Reshaping an antibody against MJ1316

A phenylalanine sits on a loop of UPF0248 protein MJ1316, from Methanocaldococcus jannaschii, flanked by a tyrosine and an aspartate. Our antibody Fv faces this patch. Every structure and binding outcome here is a computational prediction, and none comes from an assay.

Target: MGIFMLKEILNKIFWHPDYKREDFEVVILHRGAEENKKAISLDDVELKGNYLIYFDTYIPLHRILEIRNKKTGEILYKKK

Starting antibody: VH: QVQLVQSGAEVKKPGSSVKVSCKASGGTLIIRYFNWVRQAPGQGLEWMGGIHLILGKANYAQKFQGRVTITADKSTSTAYMELSSLRSEDTAVYYCARLPMLVTSEEDAKSVWGQGTTVTVSS VL: QSVLTQPPSASGTPGQRVTISCSGSSSFMRRNDINWYQQLPGTAPKLLIYDNDERASGVPDRFSGSKSGTSASLAISGLQSEDEADYYCAALDTSLKAYVFGGGIKLTVL

Folding the sequences together gives this model.
Amino acid sequence: MGIFMLKEILNKIFWHPDYKREDFEVVILHRGAEENKKAISLDDVELKGNYLIYFDTYIPLHRILEIRNKKTGEILYKKK
Amino acid sequence: QVQLVQSGAEVKKPGSSVKVSCKASGGTLIIRYFNWVRQAPGQGLEWMGGIHLILGKANYAQKFQGRVTITADKSTSTAYMELSSLRSEDTAVYYCARLPMLVTSEEDAKSVWGQGTTVTVSS
Amino acid sequence: QSVLTQPPSASGTPGQRVTISCSGSSSFMRRNDINWYQQLPGTAPKLLIYDNDERASGVPDRFSGSKSGTSASLAISGLQSEDEADYYCAALDTSLKAYVFGGGIKLTVL
């Protein structure tokens, strides 16, 4: 259920004509970053299957903590 | 251990092009993003660009934009770097490499470098 | 214009501790993690440190990294003659989607 909603939100951001990937970011856990969280612009990744591809790193979608609109501050997804 | 094996040394004339290959083979680590880094004699390391093997998406350093073309063949796990309009200043060792970028696992932290390809540009 | 700046050279004596520096703007250093590479003469670079302070596999613990403000540092304690090499800081610049090396620093062991 949670991953289905996450994929639906990502699919909208990636392919719906009203959305621009550059306006959004995902927050993942990352050691050494402030509060152990790292924000990655959705313009820097590709969505493939159950992964975000960031250079040589495959980020499983279940590792995503939040999806944010960088311009408005809206939180579109937040992991419980 | 996975290895990056590059094509052999080349001697080129000014104004020509060179294309260097880099094949990933062996080991259990799968290399999916190939970087190209060059080093002129007595000089520092200079990142030229890279490519995702599966997605085919390339990124370029601004300095080389327009002169470098990076391509990949996913069926052979091989990346290629082509540098055009060669000048004597392009004389260097050209490395392909896997570089740590976003580290989320021990495998992400593994750095692998090819043996280097010497390109000499002279008239 | 170099994004990451290193002095051209440094020196030390066997058994001593040396610190090799790397500078960038405060925004760059906050945004990006610093890696360190060692290059022995005639060889390809070798990763020493990733994510500012994590040692790569097989790297002795006399090598350590840190980052603060506009600066990153590689410290080498118990300096040995085989540590004579060029050292590069590096990072993925997430704003440019480009990898960046510092200019390198030649460490001489006297």

Numbering runs sequentially along each chain. Each candidate is built on, and compared with, the running best, initially the starting antibody.

What comes of heavy-chain p.His52Asn + light-chain p.Asp53Asn + light-chain p.Lys97Arg? The histidine rests on target Ile53, the aspartate has no steady partner, and the lysine pairs with target Asp43 and Asp44.

Prediction: Binding is essentially unchanged, and the starting antibody stays. Heavy-chain Asn52 hydrogen-bonds to the target Phe55 backbone and light-chain Arg97 keeps the salt bridges. Losing a bridge to target Arg31 may offset any gain.

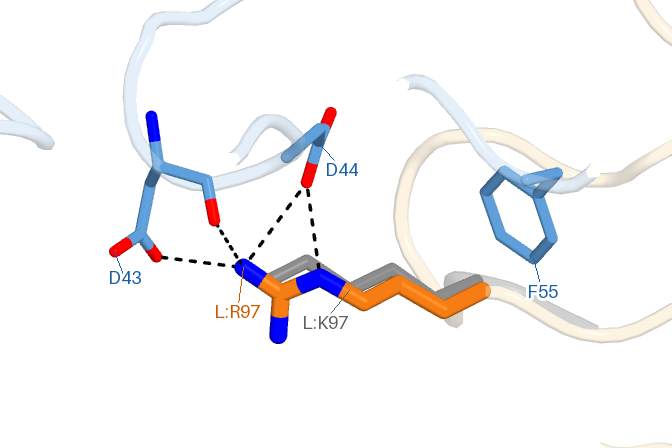
Light-chain p.Lys97Arg, old side chain gray and new orange, with target Asp43, Asp44 and Phe55 in blue. Dashes in these pictures mark polar contacts in a single prediction; the text counts only contacts that most of the models share.

How does heavy-chain p.Ile30Lys + light-chain p.Asp33Lys + light-chain p.Leu92Asn fare? The isoleucine grazes target Asp56, the aspartate hydrogen-bonds to target His30, and the leucine lies against target Tyr54 and Phe55.

Prediction: This is a better predicted binder and becomes the running best. Light-chain Lys33 meets target His30, Gly32 and the Arg31 backbone, light-chain Asn92 hydrogen-bonds to target Tyr54, and heavy-chain Lys30 remains peripheral. No single swap can take the credit.

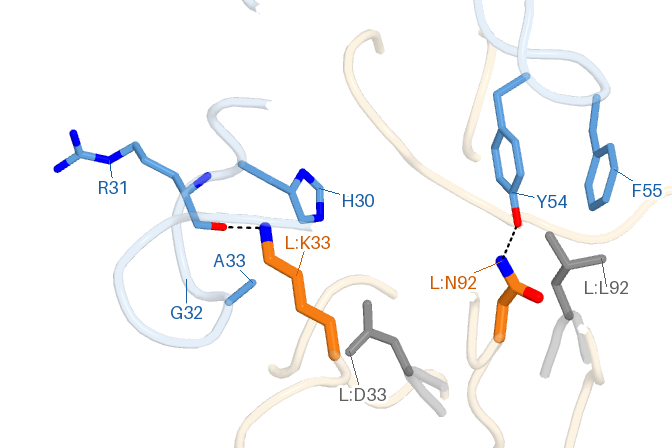
Light-chain p.Asp33Lys + p.Leu92Asn with target His30, Arg31, Gly32, Tyr54 and Phe55.

What about heavy-chain p.His52Asn + p.Leu55Asn + p.Asp108Tyr? The histidine now touches target Phe55, the leucine target Val45 and Glu46, and the aspartate target Thr57.

Prediction: Predicted binding is slightly reduced. Heavy-chain Tyr108 spans target Asp56 to Tyr58 and heavy-chain Asn55 hydrogen-bonds to target Glu46, but looser packing on target Phe55 and Val45 may outweigh this.

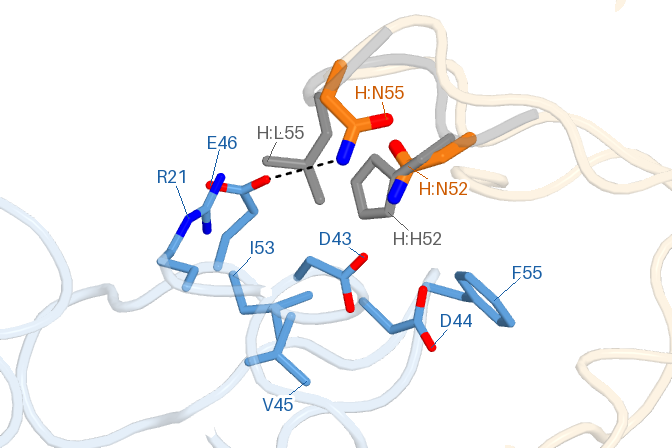
Heavy-chain p.Leu55Asn + p.His52Asn with target Val45, Glu46, Ile53 and Phe55.

What does heavy-chain p.Arg32Glu + p.Tyr33Phe + p.His52Arg do? The arginine engages target Glu46, Ile53, Asp56 and Tyr58, while both rings touch target Phe55.

Prediction: The candidate is expected to be a weaker binder. Heavy-chain Phe33 and Arg52 still reach target Phe55, but heavy-chain Glu32 loses the bridge to target Glu46 and sits against target Asp56, where like charges may repel.

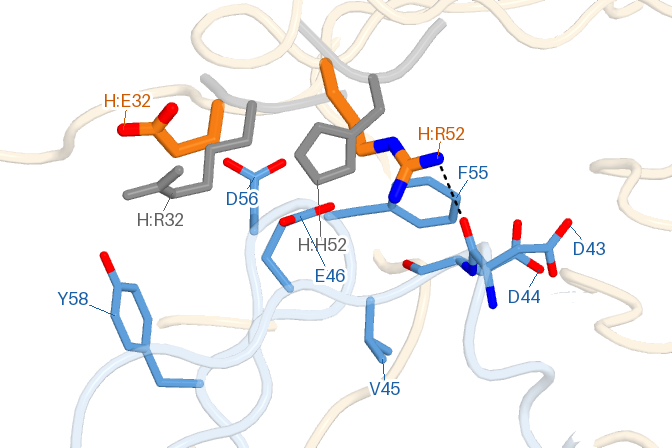
Heavy-chain p.Arg32Glu + p.His52Arg with target Asp43, Asp44, Glu46, Phe55 and Asp56.

And light-chain p.Lys33Gly + p.Thr94Ser? The lysine lies along target His30 to Gly32. The threonine touches target Lys38 and Tyr54 and hydrogen-bonds to the target Ala39 backbone.

Prediction: The pair is predicted to improve binding slightly and is carried forward. Light-chain Gly33 hydrogen-bonds to target His30 through its backbone, and light-chain Ser94 keeps the bond to target Ala39. Smaller side chains may let these loops settle more comfortably.

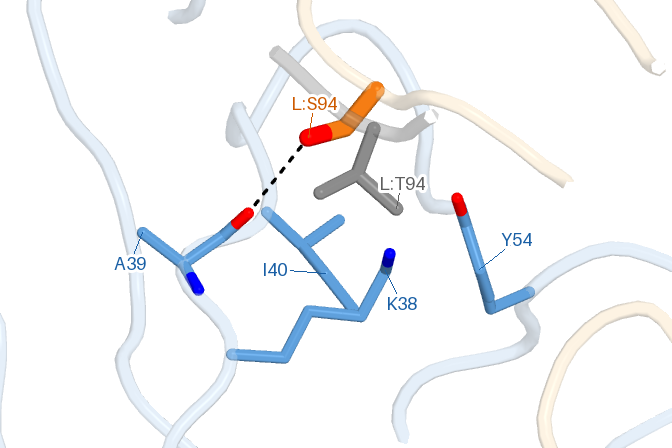
Light-chain p.Thr94Ser with target Lys38, Ala39, Ile40 and Tyr54.

Where does light-chain p.Asn32Thr + p.Asp51Leu lead? The asparagine hydrogen-bonds to target Lys38, and the aspartate rests on target Gly32.

Prediction: Predicted binding is about the same, so the running best stands. The threonine only brushes target Gly32, while the leucine leans on target Arg31, perhaps compensating for the lost hydrogen bond.

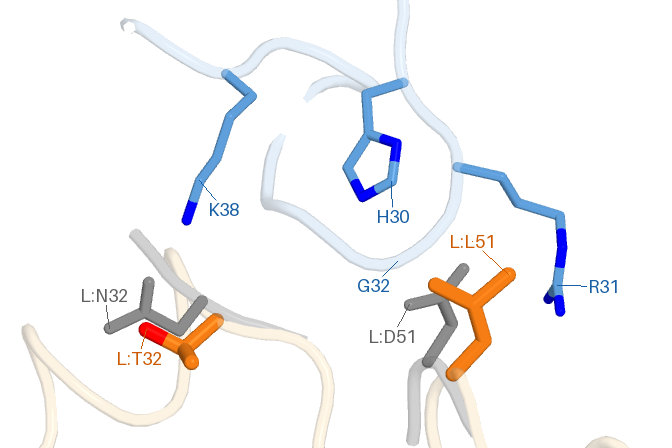
Light-chain p.Asp51Leu + p.Asn32Thr with target His30, Arg31, Gly32 and Lys38.

What follows from heavy-chain p.Met101Thr + light-chain p.Lys97Arg? The methionine contacts target Phe55, and the lysine bridges to target Asp43 and Asp44.

Prediction: This is a poorer predicted binder. The arginine keeps those bridges, and the threonine touches target Tyr54 and Phe55 and hydrogen-bonds to target Asp56. Heavy-chain Arg32 and Tyr33 lose their backbone bonds to that aspartate, a possible cost.

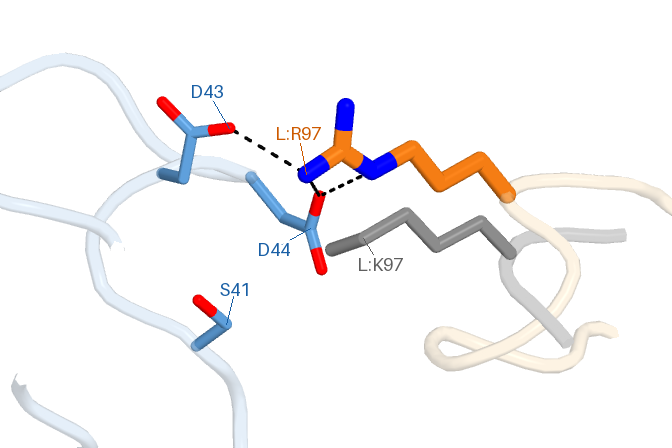
Light-chain p.Lys97Arg with target Ser41, Asp43 and Asp44.

How about heavy-chain p.Arg98Asn + heavy-chain p.Met101Trp + light-chain p.Arg30His? The arginines form salt bridges with target Asp56 and Glu34 respectively, and the methionine meets target Phe55.

Prediction: These swaps are predicted to impair binding. The tryptophan still contacts target Phe55 and the histidine keeps a backbone bond to target Glu34. The salt bridges disappear, however, suggesting that charge pairing matters here.

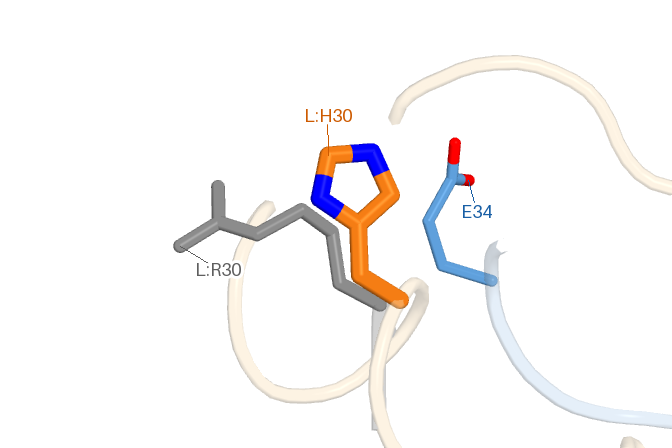
Light-chain p.Arg30His with target Glu34.

What happens with heavy-chain p.Arg32Asn + p.Arg98His? The first arginine lies on target Tyr58 and bonds through its backbone to target Asp56, the second arginine's salt-bridge partner.

Prediction: Predicted binding is reduced. Both replacements hydrogen-bond to target Asp56, but the salt bridge and the packing on target Tyr58 are gone. A mostly neutral histidine is probably a poor substitute beside a carboxylate.

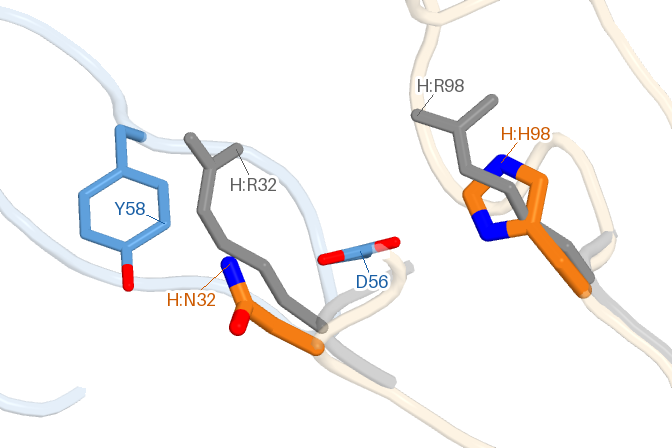
Heavy-chain p.Arg32Asn + p.Arg98His with target Asp56 and Tyr58.

What of heavy-chain p.Tyr33Arg + light-chain p.Asn32Ser? The tyrosine sits against target Phe55 and Asp56, and the asparagine hydrogen-bonds to target Lys38.

Prediction: This is a far poorer predicted binder. The antibody cannot be placed reliably, so there are no trustworthy new contacts to explain the drop. Losing the aromatic ring is one possible cause.

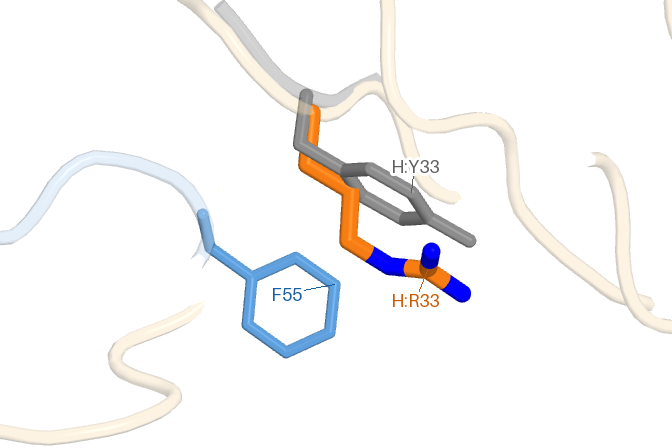
Heavy-chain p.Tyr33Arg with target Phe55, the old binder laid onto the new pose.

What does heavy-chain p.Asn59Ile do alone? The asparagine only skims target Phe55.

Prediction: Predicted binding is effectively unchanged, and the swap is dropped. The isoleucine does settle against that ring, so extra hydrophobic contact here seems to offer little net benefit.

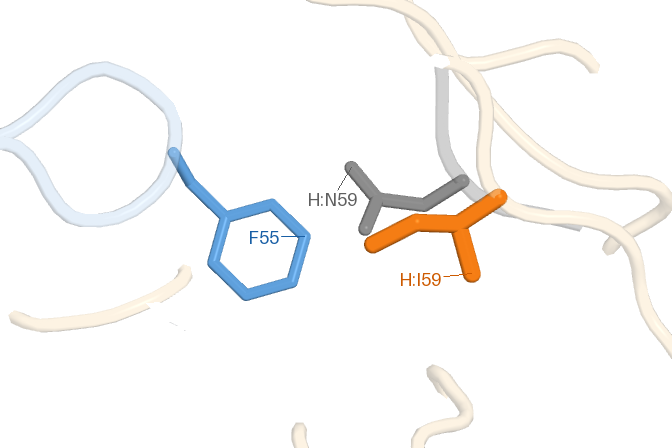
Heavy-chain p.Asn59Ile with target Phe55.

How does light-chain p.Arg31Ser + p.Lys97Arg compare? The original arginine grazes target His30, Ala33 and Lys38, while the lysine pairs with target Asp43 and Asp44.

Prediction: A weaker binder is expected. The serine's backbone bonds to target Lys38 and the new arginine retains the acidic partners. The cost may be indirect, since light-chain Asp53 loses its salt bridge to target Arg31.

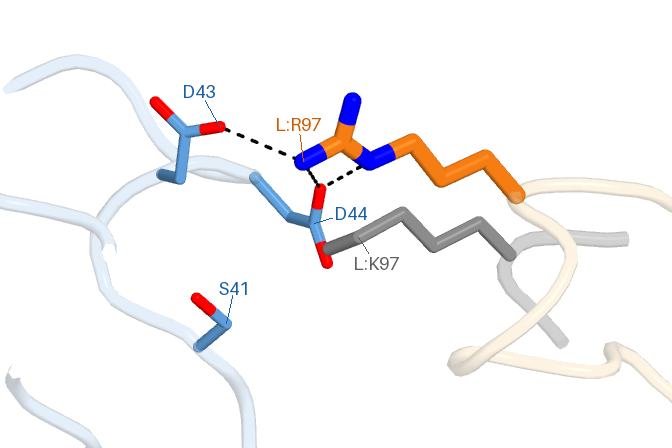
Light-chain p.Lys97Arg beside target Ser41, Asp43 and Asp44.

And heavy-chain p.Leu55Lys + heavy-chain p.Met101Trp + light-chain p.Arg31Tyr? The leucine covers target Glu46 and Ile53, the methionine touches target Phe55, and the arginine brushes target His30, Ala33 and Lys38.

Prediction: The combination is predicted to impair binding. The tryptophan stays on target Phe55 and the tyrosine's backbone bonds to target Lys38, but the lysine scarcely reaches target Glu46. Lost hydrophobic packing or the added bulk could be responsible.

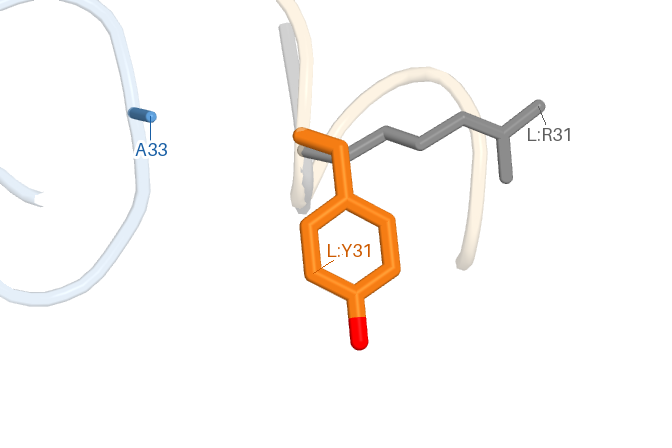
Light-chain p.Arg31Tyr with target Ala33.

What results from heavy-chain p.Thr104Trp + light-chain p.Arg30Ile? The threonine rests against target Thr57 and Arg63, and the arginine holds target Glu34 by both charge and backbone.

Prediction: Predicted binding is greatly reduced. The tryptophan contacts target Ile28 and Arg63, while the isoleucine keeps the backbone bond but cannot form a salt bridge. The missing charge, the much larger side chain, or both may explain the loss.

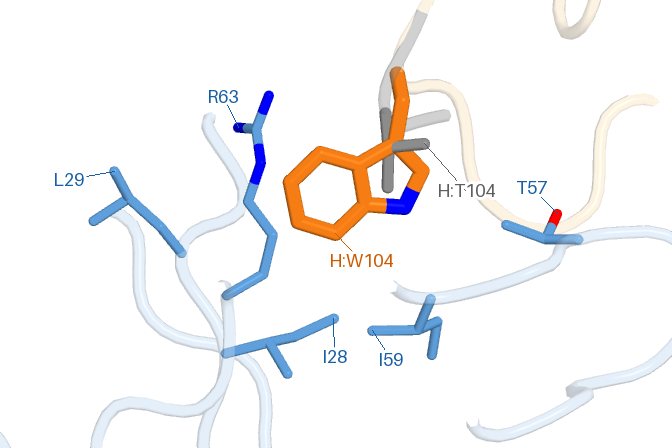
Heavy-chain p.Thr104Trp with target Ile28, Thr57, Ile59 and Arg63.

What about light-chain p.Asn92Leu, which restores the starting residue? The asparagine hydrogen-bonds to target Tyr54 and, through its backbone, to target Lys38.

Prediction: Predicted binding is improved, and this becomes the running best. The leucine nestles against target Tyr54 and Phe55, suggesting that these rings prefer a hydrophobic partner. The earlier gain therefore probably came despite the asparagine. Heavy-chain Arg32 and Tyr33 lose their backbone bonds to target Asp56 here too, so that loss alone is unlikely to explain earlier setbacks.

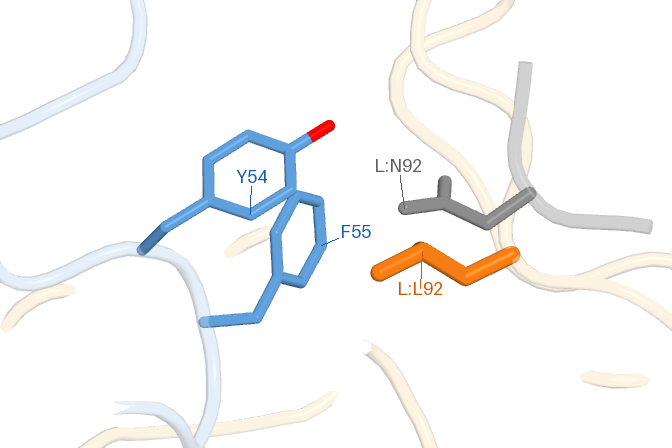
Light-chain p.Asn92Leu with target Tyr54 and Phe55.

This last candidate is the best overall, a far better predicted binder than the start, with a confidently modelled interface. Its net swaps are heavy-chain p.Ile30Lys + light-chain p.Asp33Gly + light-chain p.Thr94Ser. None makes a steady target contact in the final model, so their benefit may be indirect.

Final antibody: VH: QVQLVQSGAEVKKPGSSVKVSCKASGGTLKIRYFNWVRQAPGQGLEWMGGIHLILGKANYAQKFQGRVTITADKSTSTAYMELSSLRSEDTAVYYCARLPMLVTSEEDAKSVWGQGTTVTVSS VL: QSVLTQPPSASGTPGQRVTISCSGSSSFMRRNGINWYQQLPGTAPKLLIYDNDERASGVPDRFSGSKSGTSASLAISGLQSEDEADYYCAALDSSLKAYVFGGGIKLTVL

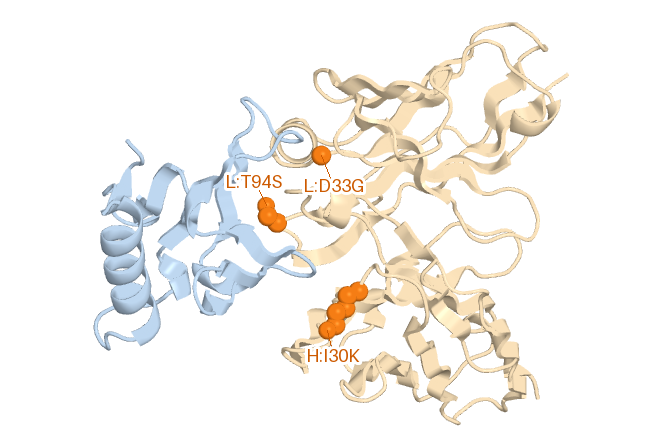
The final complex, target pale blue and binder pale orange, with side chains that differ from the start as orange spheres.

The predictions favor hydrophobic cover for target Tyr54 and Phe55. Light-chain Leu92 has the clearest support, because it is tested alone. Aromatic heavy-chain Tyr33 and flexible heavy-chain Met101 share that patch. Nearby, heavy-chain Leu102 fits among target Ile28, His30, Tyr54 and Ile59, and heavy-chain Leu55 covers target Ile53.

Around this core, they favor complementary charges: heavy-chain Arg98 for target Asp56, light-chain Arg30 for target Glu34, light-chain Lys97 for target Asp44, and light-chain Asp53 and Glu54 for target Arg31. Small residues appear to suit light-chain positions 33 and 94 and heavy-chain position 104.

The warnings are less certain, since they come from combined swaps. The predictions discourage removing those salt-bridging arginines, replacing heavy-chain Arg32, putting a positive charge at heavy-chain position 33 or 55, and placing tryptophan at heavy-chain position 101 or 104. Arginine at light-chain position 97 never accompanies a gain, so lysine remains the favored choice there.